# Designing a minibinder against uridine phosphorylase

How does a small protein grip a surface where greasy side chains lie among charged ones? This site on uridine phosphorylase, from a bacterium of the Terrabacteria group, mixes leucine, methionine and aromatic rings with arginine, lysine and glutamate. A binder has to cover the nonpolar patches without stranding charges away from water.

Target sequence: MILEEYDETLNSTFDPYEVENVIEGFPKTGVTCFSKKLFDQLVSRFGGVEIALSSNGNGKSPIYKINYDGKDLALFMSRVGAPACIVQYEELFAMGLERIIVFGTCGVLDKSIDDLAVIIPDSAIRDEGTSYHYLKSAREITVNPKYKKEFIKLLKEHNYSYVTGKVWTTDAPYRETRKKVLARKEEGCICVDMECSAISALAKFRDKEVFQFFYAADNLDSAKWDKRSLGSNEKLSDKEMIGLLAIKFAISLNK

Starting binder, 82 residues: GLSFEGDNSEAAQVHRAMFTLDDEFFANKGKLTPEMAEKMREILAKLAPDEYTEEELEAMSDEELAAAFNKVILEEMEKRLQ

The predicted pose of the binder on its target:
Amino acid sequence: MILEEYDETLNSTFDPYEVENVIEGFPKTGVTCFSKKLFDQLVSRFGGVEIALSSNGNGKSPIYKINYDGKDLALFMSRVGAPACIVQYEELFAMGLERIIVFGTCGVLDKSIDDLAVIIPDSAIRDEGTSYHYLKSAREITVNPKYKKEFIKLLKEHNYSYVTGKVWTTDAPYRETRKKVLARKEEGCICVDMECSAISALAKFRDKEVFQFFYAADNLDSAKWDKRSLGSNEKLSDKEMIGLLAIKFAISLNK
Amino acid sequence: GLSFEGDNSEAAQVHRAMFTLDDEFFANKGKLTPEMAEKMREILAKLAPDEYTEEELEAMSDEELAAAFNKVILEEMEKRLQ
Repeated sequence: MILEEYDETLNSTFDPYEVENVIEGFPKTGVTCFSKKLFDQLVSRFGGVEIALSSNGNGKSPIYKINYDGKDLALFMSRVGAPACIVQYEELFAMGLERIIVFGTCGVLDKSIDDLAVIIPDSAIRDEGTSYHYLKSAREITVNPKYKKEFIKLLKEHNYSYVTGKVWTTDAPYRETRKKVLARKEEGCICVDMECSAISALAKFRDKEVFQFFYAADNLDSAKWDKRSLGSNEKLSDKEMIGLLAIKFAISLNK
Repeated sequence: GLSFEGDNSEAAQVHRAMFTLDDEFFANKGKLTPEMAEKMREILAKLAPDEYTEEELEAMSDEELAAAFNKVILEEMEKRLQ
């Protein structure tokens, strides 16, 4: 099978540093999400200044610099789907990025998971093609080999519930048949996404750091967050609050 | 939300006005109308009186005023995380 033809050679015939220059002062740590609305809200909230553009056939993807607690971070919106996401991250590494905090939603395979629950992947099934170019053939990959304990500590400090578990990463969401869903649940998968295993493989290949987590937004019967912001009812987006959590975590890793 | 916990204090009313204005500000793509700017000054004067005088607020550009407003929102978000 062609996906078993892994080549560990680091250079290709066309490397990302041939199309992107190292940018002086580029933040070494970035935070990224997959939602345009959330991304735009975070750029506005944190006063992001555009420092770079990444372009493809679908348009331009700005990269912002933000400053929080006196420390700079890159803030950008990730492209959906493993091939496009990995091309983007390769180019960002060439610009100077060394660590990425990645957060978004996933398809929950067990409806008992809290709507606001944070999901921390510890492994992913590689049901996508991209990771096989970056890591020798295997069914699964370890996710979040570093920083899991630090992130859990942060969640506990802020009263966030969480689950850990295996993710099913797929290229074909419209081929998530009932038979396949049951099989992946039998293998221990708690959710499904489109990038997790490929991002993990890229990080290992390039000796870069990533930390990935999800939040489960689709369950209407979820438990609620503690609402101290007004002494009354909530008005802040739960997604903006998770974005602040991701930024605080990124800052805590910035030495 | 249908439930309201019955807090009708002036502080609670100002916080609700702040978040309502934040929604309007984002819906207007981060651009201030003169009406929005005046509401922001009023809210900042009530929520951050130790940080901004009314004279300072009146002297702010729209960009400075938006930054001050975002700072107060961020402080409230940080309080919620505690």

Every structure and effect described here comes from a computer prediction of the complex, and none is measured.

The starting binder meets the target with two helices. Helix 4 lays N70, I73, L74, M77, E78 and L81 along a surface running from the target's R45 to its H158. Helix 1 contributes F19, F26 and D22, which forms a salt bridge with the target's R45. Changes always refer to the binder, and each trial is compared with the best design so far.

## The face of helix 4 and its surroundings

Problem: In trial 1, what does E5F + M77R + L81Q do, with one change in a loop and two on helix 4?

Solution: Predicted affinity is lower, and the changes are dropped. E5 has no stable contact, but M77 and L81 both rest against the target's M241 and L244. Polar replacements plausibly suit that oily patch poorly, though the variant cannot be placed reliably and no change is isolated.

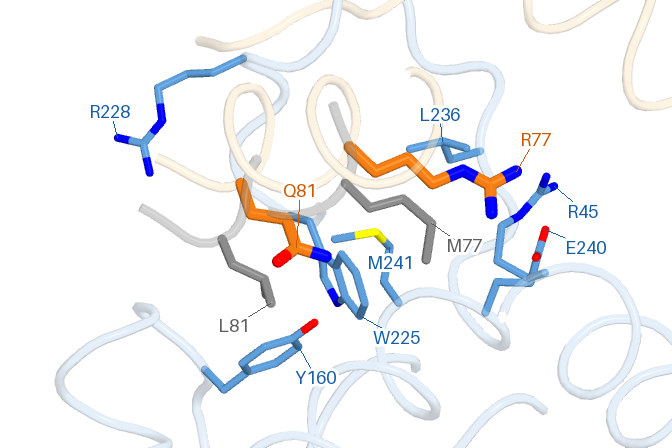
M77R + L81Q overlaid on the earlier pose near the target's R45, L236 and M241, with old side chains gray, new ones orange and target residues blue. Throughout, dashed lines are the polar contacts of just the one model drawn; only those that persist from model to model count as bonds in the text.

Problem: Trial 2 makes R16P + L74F, on helices 1 and 4. What follows?

Solution: The pair is predicted to be deleterious and is discarded. R16 only grazes the target's S232, while L74 sits against its R45 and F46. Proline could disturb helix 1, or phenylalanine could crowd the interface; with the new pose uncertain, either remains possible.

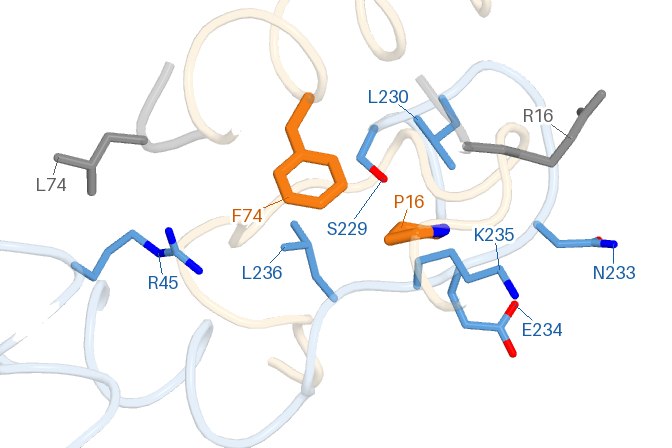
L74F + R16P overlaid on the earlier pose, with the target's R45, N233 and E234.

Problem: Trial 3 tries M77L alone. How does one nonpolar residue compare with another?

Solution: Predicted affinity is higher, and L77 is kept. Methionine reaches the target's R45, L236, E240, M241 and L244, whereas leucine touches just L236 and M241. The binder shifts, and its F26 trades the target's D40 for S44. A shorter, less flexible side chain may settle more easily on the nonpolar residues, even though it reaches fewer neighbours.

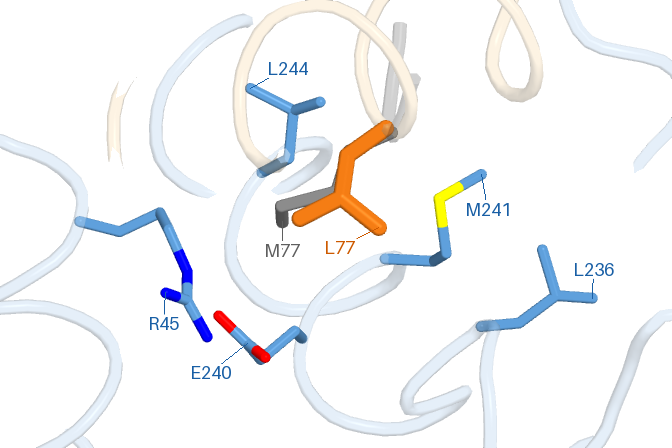
M77L beside the target's L236, E240, M241 and L244.

Problem: What happens in trial 4, with G6D + F19M + L81Q?

Solution: Predicted affinity is much lower, so nothing carries forward. G6 lies in a loop clear of the target, F19 leans on target residues 234 to 236, and L81 nestles among the target's H158, Y160, M241, L244 and K248. No dependable pose emerges. L81Q appears in both this loss and trial 1, which makes it a suspect without proving it responsible.

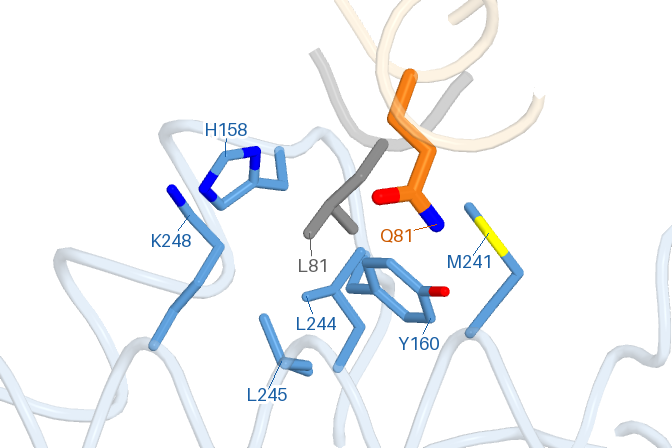
L81Q overlaid on the earlier pose among the target's H158, Y160, M241 and L244.

Problem: Trial 5 combines D23T + F26L + L77Y. How does moving an aromatic ring from helix 1 to helix 4 play out?

Solution: The set is predicted to be neutral and is not adopted. Y77 keeps the target's L236 and M241 and adds hydrogen bonds to E240 and the S237 backbone. As the pose shifts, L26 only skims the target's Q41 and S44, where F26 sits snugly, and the binder's E78 loses its packing on the target's Y68. Position 23 stays out of contact. Gains and losses may cancel.

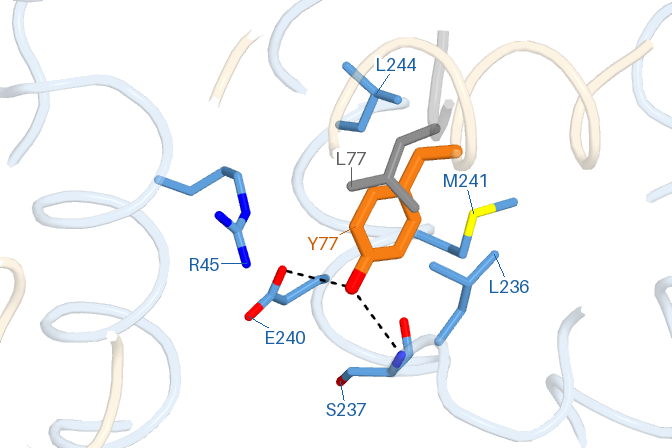
L77Y with the target's L236, S237, E240 and M241.

Problem: What does reversing a charge on helix 4 do in trial 6, with E78R?

Solution: This single change is predicted to be strongly deleterious, and E78 stays. The glutamate lies against the target's Y68 and hydrogen-bonds to it, while the arginine variant has no reliable pose. A carboxylate accepts hydrogen bonds well; arginine is longer and a donor, so it probably cannot fill the same role.

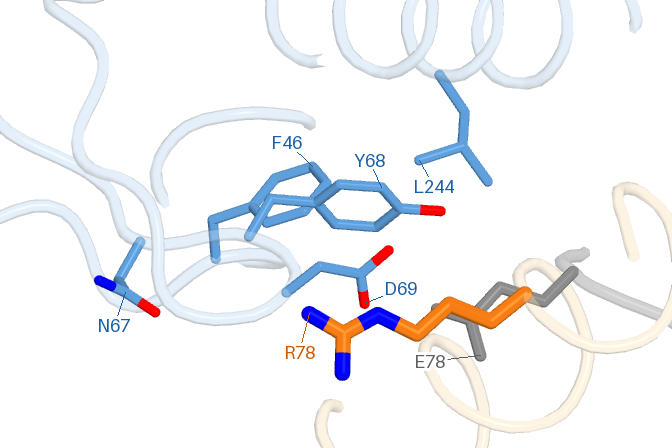
E78R with the target's F46, Y68 and D69.

## The rim and the outer surface

Problem: Trial 7 brings A11R + F26D + R80A to helices 1 and 4. Which way does the prediction move?

Solution: Predicted affinity rises, and all three are kept. In a shifted pose, D26 forms a salt bridge with the target's K37, replacing the contacts of F26 with Q41 and S44. A80 retains the target's M241 but gives up L236, and position 11 makes no lasting contact. The new charge pair and the removal of a bulky cation from a nonpolar patch are both plausible contributors.

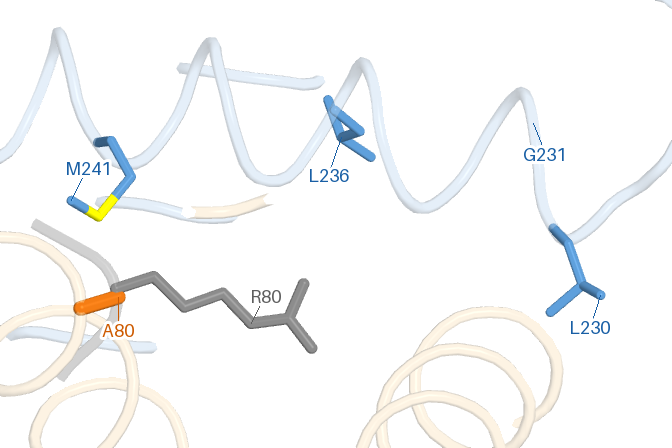
R80A near the target's L230, L236 and M241.

Problem: In trial 8, what comes of K29G + K39R + A66L, in a loop, helix 2 and helix 4?

Solution: The combination is predicted to be beneficial and joins the design. None of these positions holds a steady contact before or after, and the binder's L81 even loses touch with the target's Y160. The contacts do not explain the gain.

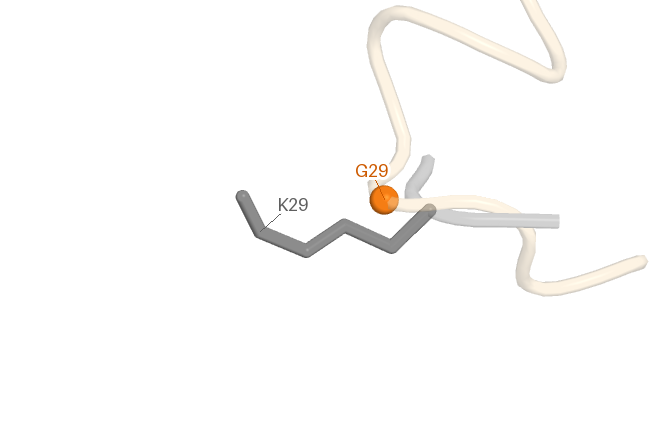
K29G with the old binder overlaid on the new pose, and no target residue near enough to draw.

Problem: Trial 9 puts N70Q + I73E + A80S along helix 4. How does this more polar face fare?

Solution: Predicted affinity falls steeply, and the set is rejected. N70 touches the target's S44 and hydrogen-bonds to R45, I73 lies along R45, and A80 meets L230 and M241. The variant's placement is unresolved. Glutamate might seem a natural partner for arginine, but losing the nonpolar contact of I73 could be costly, as could lengthening N70 or adding a hydroxyl at 80.

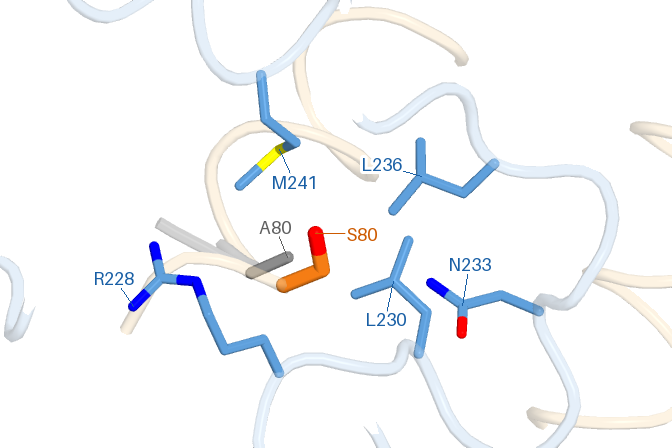
A80S overlaid on the earlier pose near the target's L230, L236 and M241.

## Along helix 1

Problem: Does it matter which cation occupies position 16? Trial 10 makes R16K.

Solution: Predicted affinity is essentially unchanged, and R16 remains. Arginine just brushes the target's E234 and lysine makes no stable contact, so there seems to be little to lose.

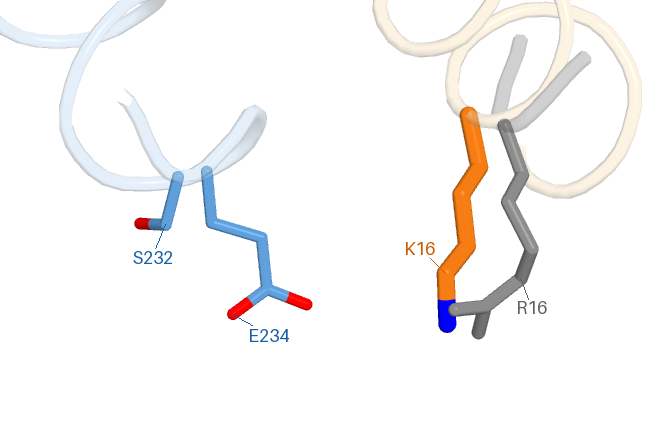
R16K with the target's S232 and E234.

Problem: Trial 11 makes M18L. What does this exchange of nonpolar residues do?

Solution: It is predicted to be neutral and is left behind. Neither side chain engages the target. The pose shifts, restoring the contact of L81 with the target's Y160 and firming up the D26 salt bridge with its K37, yet no overall benefit follows.

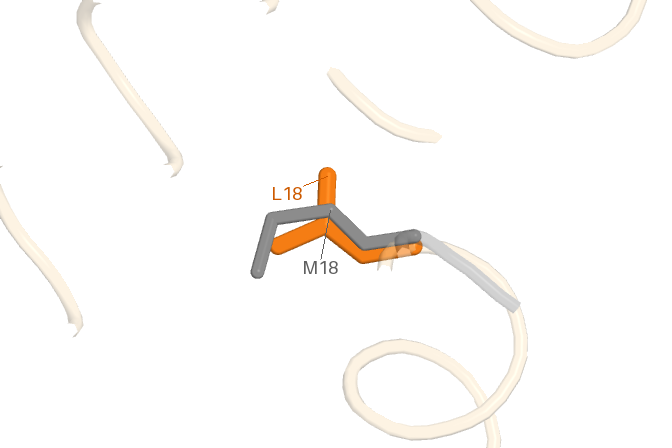
M18L, with no target residue near enough to draw.

Problem: How does H15V + E51K + V72Q fare in trial 12, spread over helix 1, a loop and helix 4?

Solution: Predicted affinity is higher, and the three carry forward. V15 gives up the contact of H15 with the target's L230, while positions 51 and 72 stay clear of the target. L81 regains the target's Y160, but it also does so in the neutral trial 11, so the cause is unclear.

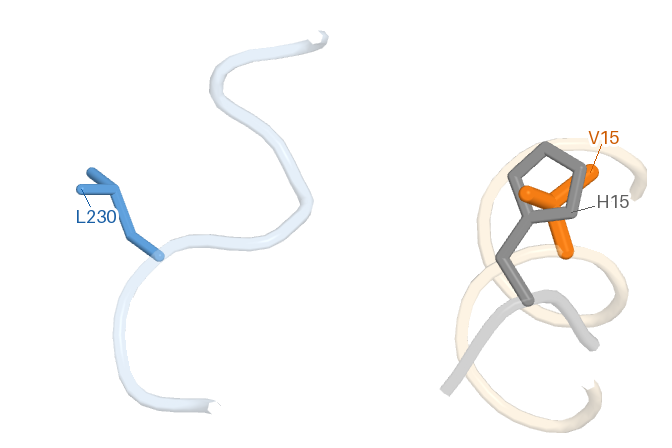
H15V beside the target's L230.

Problem: Trial 13 pairs F19W + K79R. What is the effect of a larger ring and a different cation?

Solution: Together they are predicted to be beneficial, and both are kept. By now F19 only grazes the target's E234 and S237. After a shift in pose, W19 just as lightly touches R45, N233 and E240, and position 79 has no steady partner. Such faint contacts give no clear explanation.

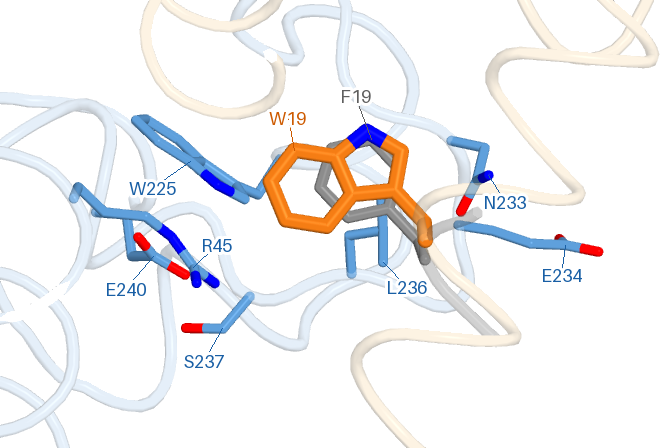
F19W with the target's R45, N233, E234 and E240.

## The aromatic patches of the target

Problem: What does F4L + D26F + L74Y do in trial 14, which returns position 26 to its starting residue?

Solution: Predicted affinity is far lower, and the changes are dropped. F4 is in a loop with no steady contact. D26F removes the acid that pairs with the target's K37, and L74Y puts a ring where leucine meets its R45 and F46. No trustworthy pose results. As in trial 2, an aromatic at 74 may be too bulky, but it is never tested alone.

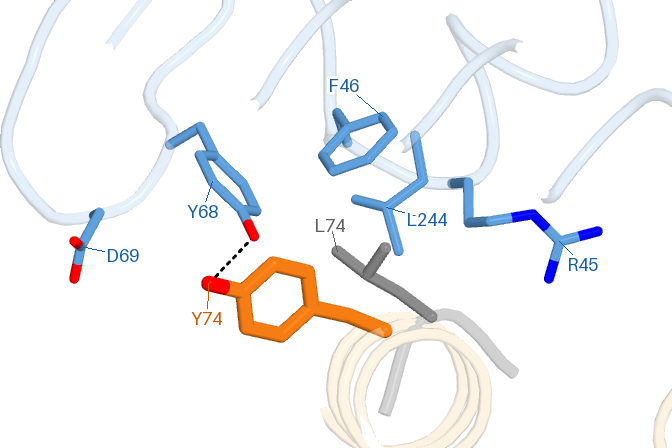
L74Y overlaid on the earlier pose near the target's R45, F46 and Y68.

Problem: Trial 15 makes K71Y + L81M, both on helix 4. What is the result?

Solution: The pair is predicted to be deleterious and is not kept. Position 71 only brushes the target's R45 either way. M81 preserves the backbone hydrogen bond to the target's H158 but exchanges Y160 for L245, and the binder's A80 loses M241. Branched leucine may fit this hollow better, although K71Y could share the blame.

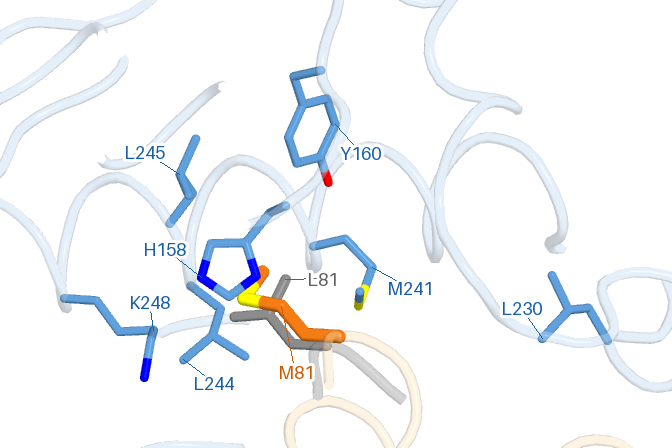
L81M among the target's H158, Y160, M241, L244 and L245.

## The whole interface

The best design is the one from trial 13. Its modelled interface is confident, and its predicted affinity is far higher than at the start.

Final binder: GLSFEGDNSERAQVVRAMWTLDDEFDANGGKLTPEMAERMREILAKLAPDKYTEEELEAMSDEELLAAFNKQILEELERALQ

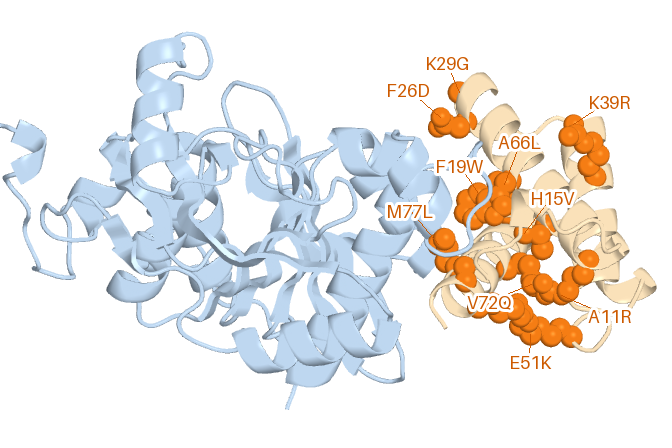
The final complex, with the target pale blue, the binder pale orange and side chains that differ from the start as orange spheres.

So what does this target want? The predictions favor a helix 4 with compact nonpolar side chains: I73 and L74 against the target's R45 and F46, L77 and A80 on its M241, and L81 in the hollow lined by H158, Y160, M241, L244 and K248. Polar partners surround this strip. The binder's N70 and D22 engage the target's R45, D26 pairs with K37, and E78 hydrogen-bonds to Y68.

Among single changes, the predictions favor leucine over methionine at 77 and, strongly, glutamate over arginine at 78. Less certainly, since these changes come in groups, they argue against rings at 74, arginine at 77, replacing L81, proline in helix 1, and making positions 73 and 80 polar. Conservative changes at 16 and 18 matter little, and some predicted gains come from outside the interface, for reasons the contacts leave open.